Mutations in a minibinder against a DUF433 domain-containing protein

The target is a DUF433 domain-containing protein from unclassified Acidobacteriota.

Target sequence: MSQATTTVPLSTDEAGVLRVAGTRVSLDSVIYAFLEGATPEEIAQAFPTLDLAAIYSVLGYYLQNRAEVEQYLEQRKVEREELRKEIESRFNPQGLRERLLARKNI

Its site has two parts. One is a helical face where Leu83, Ile87 and Phe91 lie among Arg76, Arg80, Arg84 and Arg90. The other is a neighboring patch that includes Val17, Arg19, Arg24, Ser26, Asp28, Ser29 and Phe47.

The binder has 65 residues and three helices. No design here has been made or assayed, and all structures and binding effects are computed.

Starting sequence: GPMTEDEKFWVIADNLKKIIAEKKAAGMSESNAELLMKYANSIPLAPGKERAEELSFLGDVLAGQ

In silico complex, binder last:
């Protein structure tokens, strides 16, 4: 029997992002929706390109591999935060920072 | 039928990626375009406040280019 990665409908894009195979929907989006309380059926409504079977398969994979998937999601979050800091450094750090601080205080 | 809220954010994200590609073709450095594209691809589009904030940030950066 092949490893779980060959039977779970996930593929890795050029940037290293896991996506539901045949779609542009990231693993991140599916798992975060689930963690916010969405049912698989609600996730299918939110991401109409996903088959319900694929959603259940991805969630089953997550529930059996929580530590690995949560480590992946945390690494993605850290990387996104680092990318944002680099963008702020290269493009317009003062205006973006001021707007972000104003939103935090609301 | 009319677009769902989630579909609208997908369209926004897709359009921002197209804008990055257009700016690269028009002279933006490969390093800057790669950074912006990598960020765009990192944004989860799950329901909630985060996707709107992240996409707005990217849009603001691109509008200044």
């Amino acid at each position: 029997m092949s490893q779980a990665t060959t039977t779970v409908p996930l593929s890795t894009d050029e940037a290293g992002v896991l996506r539901v195979a045949g779609t542009r929907v990231s693993l991140d989006s599916v798992i975060y929706a689930f963690l916010e309380g969405a049912t698989p059926e609600e996730i299918a409504q939110a991401f109409p390109t996903l088959d319900l079977a694929a959603i259940y398969s991805v969630l089953g994979y997550y529930l059996q591999n929580r530590a690995e998937v949560e480590q992946y999601l945390e690494q993605r979050k850290v990387e996104r935060e680092e990318l944002r800091k680099e963008i702020e450094s290269r493009f317009n750090p003062q205006g973006l920072r001021e707007r972000l601080l104003a939103r935090k205080n609301i | 039928g009319p677009m769902t809220e989630d579909e609208k954010f997908w369209v926004i994200a897709d359009n921002l990626k197209k804008i990055i590609a257009e700016k690269k073709a028009a002279g933006m450095s490969e390093s800057n375009a790669e950074l912006l594209m990598k960020y765009a691809n990192s944004i989860p589009l799950a329901p909630g406040k985060e996707r709107a904030e992240e996409l707005s940030f990217l849009g603001d950066v691109l509008a200044g280019q």

Each step mutates the baseline, meaning the best binder so far, and is compared with it.

Step 1 puts lysine in place of Leu45 in helix 2 and proline in place of Phe57 in helix 3. Leu45 makes a backbone hydrogen bond to target Ser29, while Phe57 rests on target Arg84, Ile87 and Glu88. The pair is a predicted setback. Lys45 keeps its bond and reaches target Phe47, but Pro57 retains only Arg84 and the pose shifts. Proline may both disturb the helix and leave the ring's space unfilled.

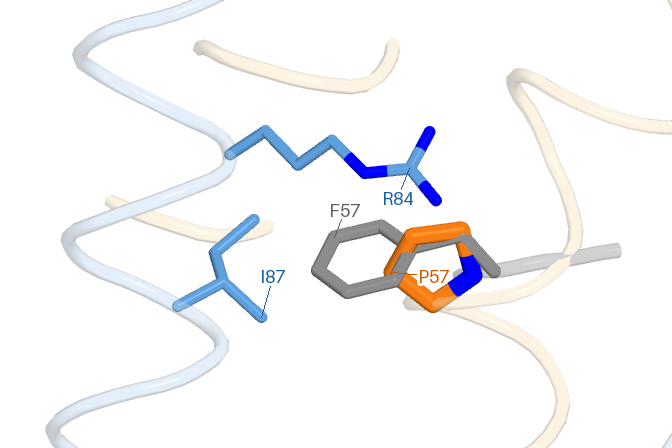
Proline in place of Phe57 near target Arg84 and Ile87, with the old binder overlaid on the new pose, the old side chain gray, the new one orange and target residues blue. Each close-up shows one of several predicted models, with close polar atoms joined by dashes; some don't hold up in repeat predictions, and the text doesn't count them.

Step 2 tries valine in place of Ile43, which only grazes target Arg80, and glutamine in place of Phe57, which covers target Ile87. The modelled binder holds the target far more loosely. Val43 remains peripheral, while the pose shifts and Gln57 ends up against target Leu96 and Leu100. A polar amide is probably a poor substitute for the ring on Ile87.

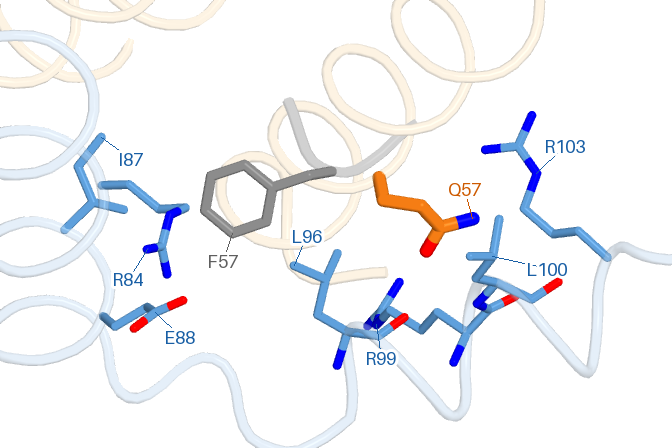
Glutamine in place of Phe57, with target Arg84, Ile87, Glu88, Leu96 and Leu100.

Step 3 introduces glutamate in place of Asp6 in helix 1 and aspartate in place of Asn32 in helix 2. Asp6 touches target Ala46, and Asn32 hydrogen-bonds to target Arg90 beside Phe91. On this prediction, the mutations make binding stronger, and both enter the baseline. Glu6 lies against target Phe47, and Asp32 forms a salt bridge with Arg90. That charge pairing plausibly helps, although the two contributions are not separated.

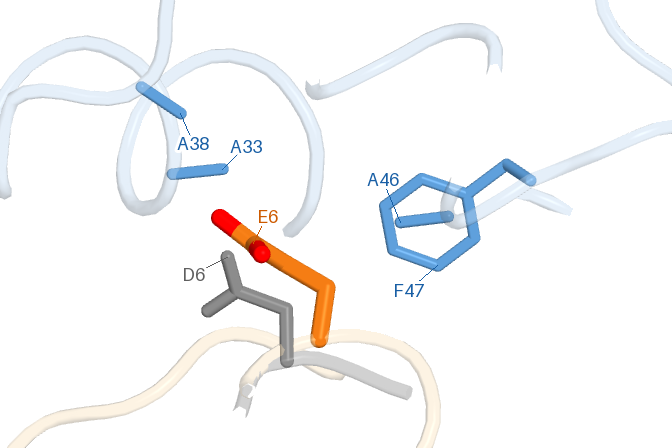
Glutamate in place of Asp6 near target Ala46 and Phe47, with the old binder overlaid on the new pose.

Step 4 places arginine at Pro47, a loop residue that just brushes target Glu36, and aspartate at Glu50, which has no steady target contact. The computed result is a wash, so the baseline stands. Arg47 leans on target Tyr32 and Asp50 remains unengaged. Nearby gains by binder Leu45 and Ala46 may offset losses by Ser42 and Pro44.

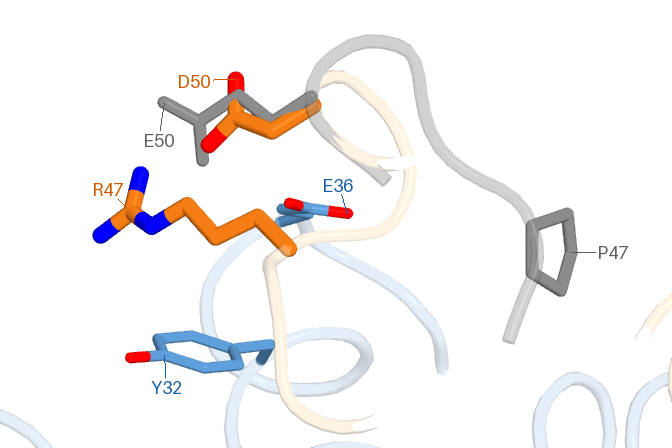
Arginine in place of Pro47 and aspartate in place of Glu50 near target Tyr32 and Glu36, with the old binder overlaid on the new pose.

Step 5 combines tyrosine in place of Trp10, which sits against target Arg24, with asparagine in place of Tyr39, which spans target Arg80, Leu83, Arg84 and Ile87. Binding is predicted to be much looser. Tyr10 still meets Arg24, although binder Asp14 loses its salt bridge there. Asn39 reaches only Leu83 and Ile87, suggesting that a small polar residue covers this broad surface poorly.

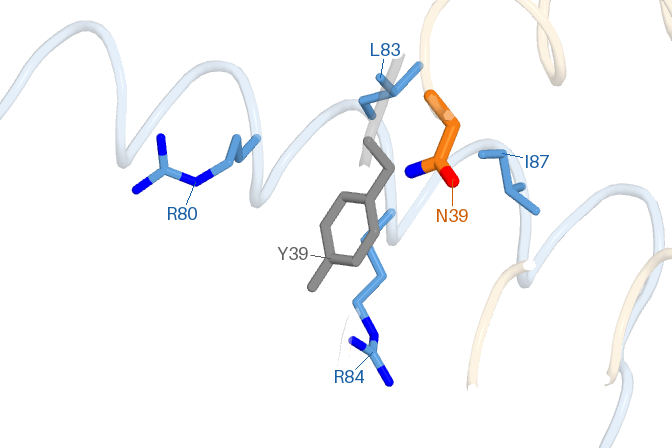
Asparagine in place of Tyr39, with target Arg80, Leu83, Arg84 and Ile87.

Step 6 tests serine in place of Asp32, the salt-bridge partner of target Arg90, and phenylalanine in place of Lys38, which touches target Leu83. The prediction is for far weaker binding. Phe38 keeps the Leu83 contact, but Ser32 offers Arg90 only a neutral hydrogen bond, and binder Ser31 loses its backbone bond to that arginine. The missing charge is a likely cause, though Phe38 may share responsibility.

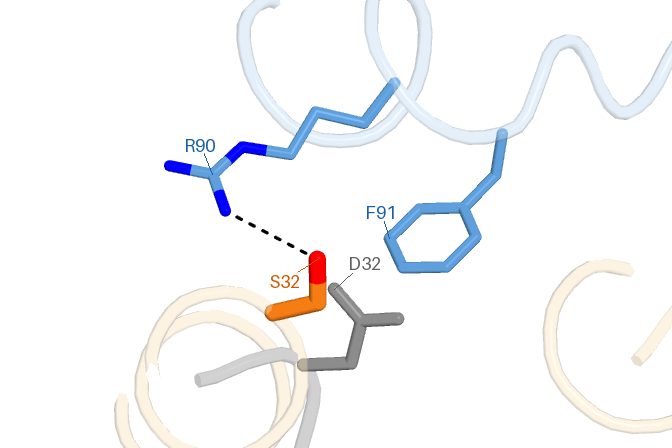
Serine in place of Asp32, with target Arg90 and Phe91.

Step 7 puts arginine in place of Ala13, which makes no lasting contact, and aspartate in place of Pro44, which lies against target Asp28, Tyr32 and Arg80. The pair is a predicted improvement and is carried forward. In a shifted pose, Asp44 forms a salt bridge with target Arg19 and backbone hydrogen bonds with Ser26 and Ser29, while binder Leu45 settles against target Val17 and Asp28. Arg13 sits near the like-charged target Arg24, so the network around Asp44 is the more plausible source of the gain.

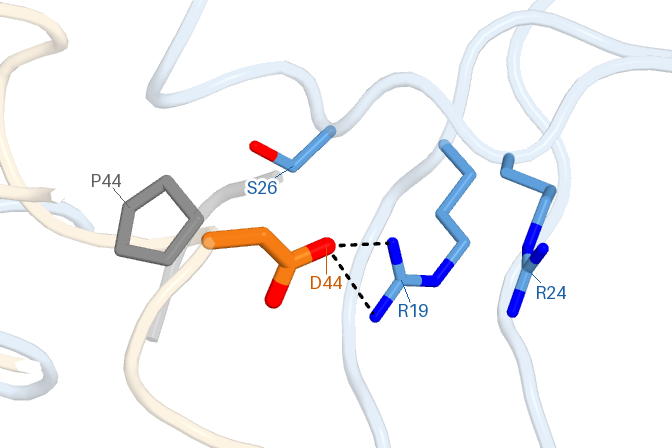
Aspartate in place of Pro44 near target Arg19, Arg24 and Ser26, with the old binder overlaid on the new pose.

Step 8 introduces isoleucine in place of Trp10, which contacts target Arg24, and arginine in place of the C-terminal Gln65, which contacts target Phe91. The modelled binder grips the target more loosely. Ile10 has no steady partner, and Arg65 only skims target Leu96. Either loss could matter, and isoleucine probably lacks the reach and flat face with which tryptophan meets an arginine.

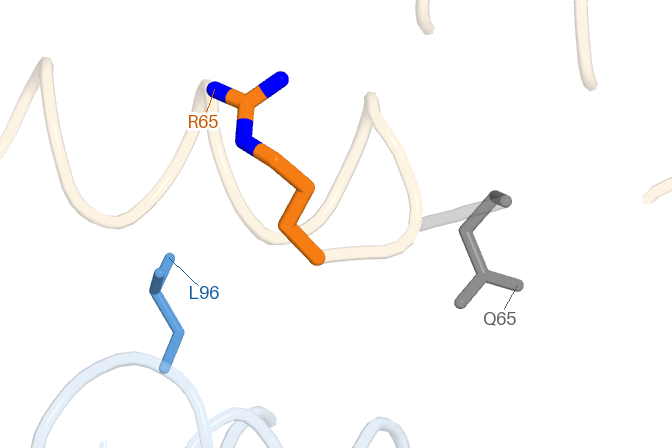
Arginine in place of Gln65 near target Leu96, with the old binder overlaid on the new pose.

Step 9 uses phenylalanine in place of Val61 and tyrosine in place of Gln65. Val61, in helix 3, fits against target Ile87, Phe91 and Pro93, and Gln65 also touches Phe91. On this prediction, binding becomes far weaker. Both new rings contact Phe91, but position 61 loses its other partners and binder Leu36 loses Phe91. The added bulk may crowd a hydrophobic cluster that valine fits well.

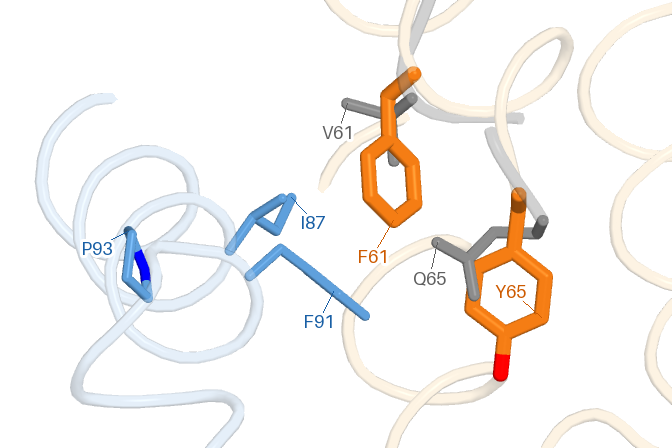
Phenylalanine in place of Val61 and tyrosine in place of Gln65, with target Ile87, Phe91 and Pro93.

Step 10 pairs tyrosine in place of Ser42, which touches target Arg80, with glutamine in place of Asp44, which engages target Arg19, Ser26 and Ser29. The computed outcome is a setback. Tyr42 adds contacts with target Glu79 and Leu83, but Gln44 reduces the Arg19 salt bridge to a hydrogen bond and loses Ser26. The larger footprint at 42 apparently does not make up for the weakened polar network.

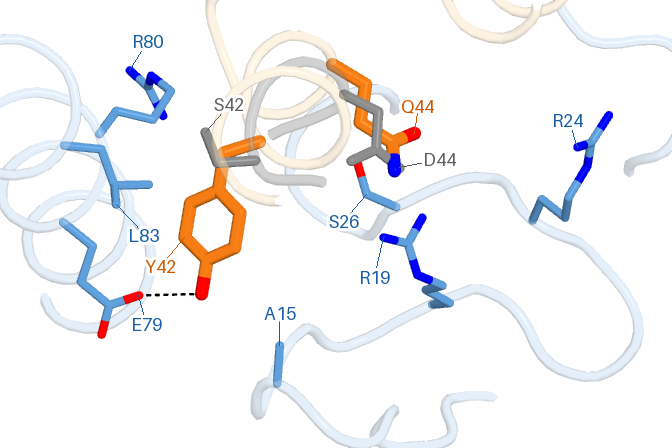
Tyrosine in place of Ser42 and glutamine in place of Asp44, with target Arg19, Ser26, Glu79, Arg80 and Leu83.

Step 11 puts glutamate in place of both Leu45 and Lys49. Leu45 lies on target Val17 and Asp28 and makes a backbone hydrogen bond with Arg80, while Lys49, in helix 3, touches target Glu36. Looser binding is predicted. Glu45 gains a salt bridge with target Arg76 but sits close to Asp28, and Glu49 sits close to Glu36. Repulsion between these acids may outweigh the new bridge.

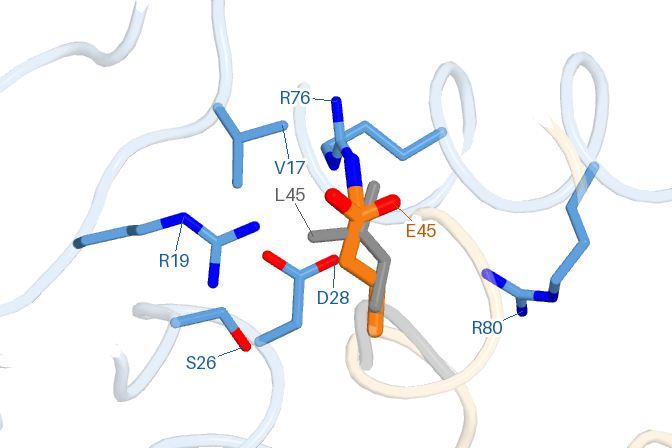
Glutamate in place of Leu45, with target Val17, Asp28, Arg76 and Arg80.

Step 12 tries threonine in place of Asp32 and proline in place of Asp44, residues that pair with target Arg90 and Arg19, respectively. In the model, the mutations weaken binding greatly. Thr32 keeps a hydrogen bond to Arg90, Pro44 rests on target Asp28 and Arg80, and the pose shifts. Both salt bridges disappear, and binder Leu45 leaves target Val17. As in steps 6 and 10, neutral residues appear to be poor replacements for these aspartates.

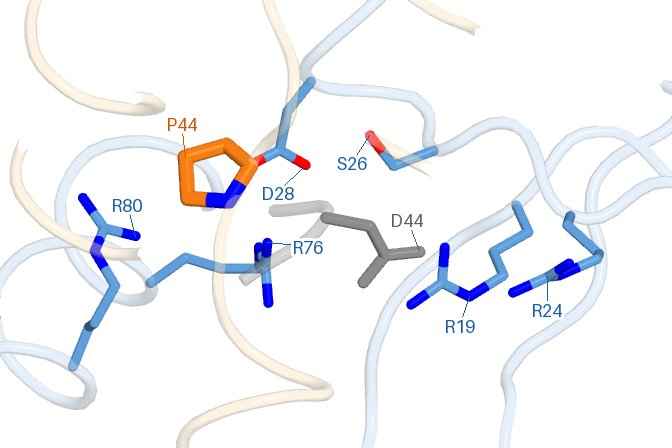
Proline in place of Asp44, with target Arg19, Ser26, Asp28 and Arg80.

Step 13 introduces alanine in place of Leu35 and glutamate in place of Tyr39, both in helix 2. Leu35 contacts target Glu86, Ile87 and Arg90, and Tyr39 contacts target Arg84 and Ile87. The pair is predicted to be a large setback. Ala35 touches only target Phe91. Glu39 keeps Ile87 and forms a salt bridge with target Arg80, but binder Leu36 loses Ile87. An extra charge pair probably cannot replace the hydrophobic cover removed here.

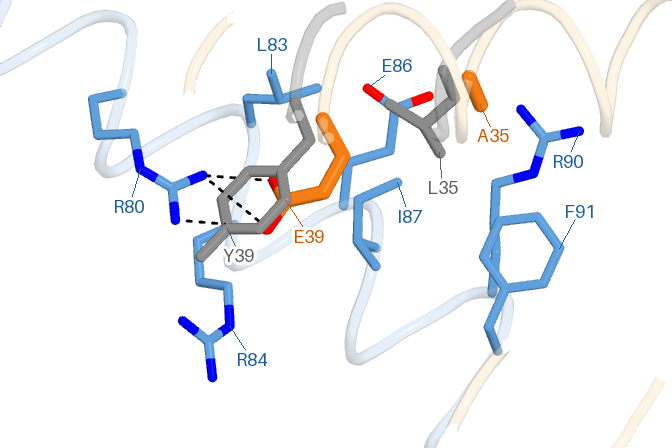
Alanine in place of Leu35 and glutamate in place of Tyr39, with target Arg80, Arg84, Glu86, Ile87, Arg90 and Phe91.

Step 14 places glutamine at Leu45, which sits on target Val17 and Asp28, and alanine at Gly59, which has no steady target contact. The binder is predicted to hold the target more tightly, and both mutations join the baseline. Gln45 keeps leucine's contacts and adds a hydrogen bond to target Arg76, while binder Glu54 gains a salt bridge with target Arg80. A neutral amide may suit the space between oppositely charged Asp28 and Arg76. Ala59 remains unengaged but could stabilize helix 3.

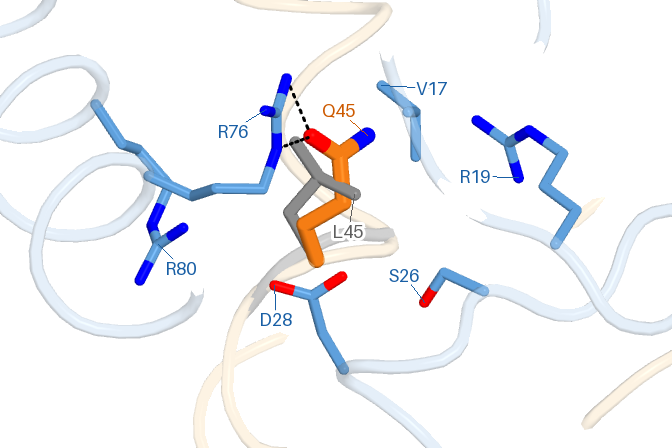
Glutamine in place of Leu45, with target Val17, Asp28, Arg76 and Arg80.

Step 15 tests asparagine in place of Glu53, which forms a salt bridge with target Arg84, and tyrosine in place of Gln65, which touches target Phe91. On this prediction, binding is about the same, and neither mutation is kept. Asn53 hydrogen-bonds to Arg84 and Tyr65 stays on Phe91. The charge at 53 seems dispensable, and the apparent tolerance of Tyr65 points to Phe61 as the likelier problem in step 9.

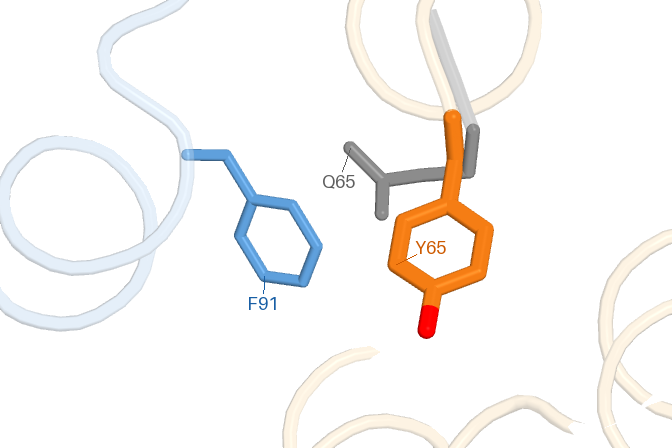
Tyrosine in place of Gln65, with target Phe91.

Step 16 combines alanine in place of Glu6, which touches target Phe47, with methionine in place of Gln45, which hydrogen-bonds to target Arg76. The modelled result is a setback. Ala6 still meets Phe47, and Met45 retains its neighbors but lies against Arg76 without the hydrogen bond. This is consistent with a preference for an uncharged polar group at 45, though shortening residue 6 may also contribute.

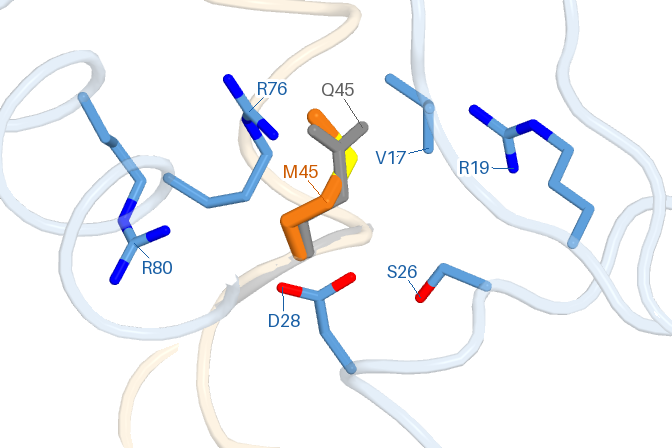
Methionine in place of Gln45, with target Val17, Asp28, Arg76 and Arg80.

Step 17 puts methionine in place of Leu36, which contacts target Ile87 and Phe91, and arginine in place of Gln65, also on Phe91. The binder is predicted to hold the target much like the baseline, which is retained. Met36 preserves both contacts, as might be expected of a similarly sized hydrophobic residue. Arg65 has no steady partner, at little apparent cost, suggesting that Ile10 was the greater liability in step 8.

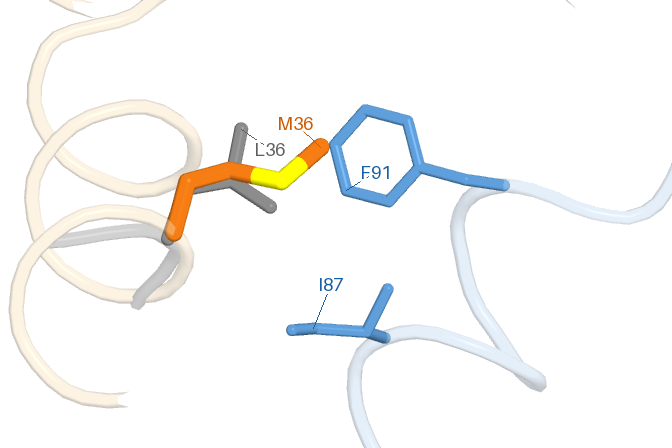
Methionine in place of Leu36, with target Ile87 and Phe91.

The best design is the one from step 14, which carries Glu6, Arg13, Asp32, Asp44, Gln45 and Ala59. Its interface is modelled with confidence, and it is predicted to bind far better than the starting design.

Final sequence: GPMTEEEKFWVIRDNLKKIIAEKKAAGMSESDAELLMKYANSIDQAPGKERAEELSFLADVLAGQ

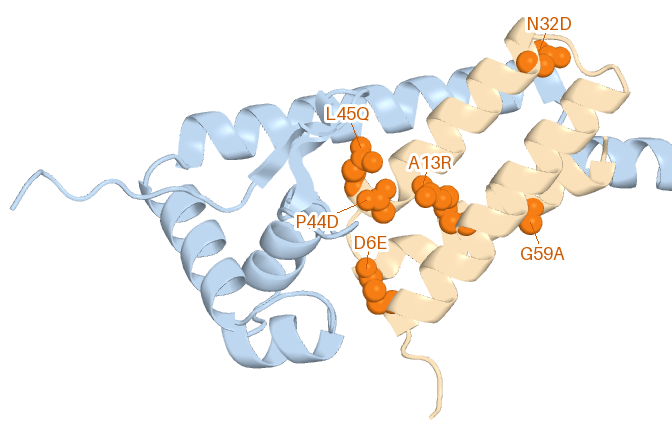
The final complex, with the target pale blue, the binder pale orange and side chains that differ from the start shown as orange spheres.

Because every step changes two residues, preferences at single positions are inferences. The predictions favor a hydrophobic core of binder Leu35, Leu36, Tyr39, Phe57 and Val61 around target Leu83, Ile87 and Phe91. This core appears to need aromatic rings at 39 and 57, a substantial aliphatic side chain at 35, leucine or methionine at 36, and a compact residue at 61.

Around the core, the predictions favor aspartate at binder positions 32 and 44, facing target Arg90 and Arg19, and glutamine at 45, between target Asp28 and Arg76. Trp10 and Asp14 against target Arg24 also appear worth keeping, while binder positions 47, 50, 53 and 65 seem more tolerant. The changes to avoid are shrinking the core residues or making them polar, putting proline at 57, crowding position 61, neutralizing Asp32 or Asp44, and placing acids beside target Asp28 or Glu36.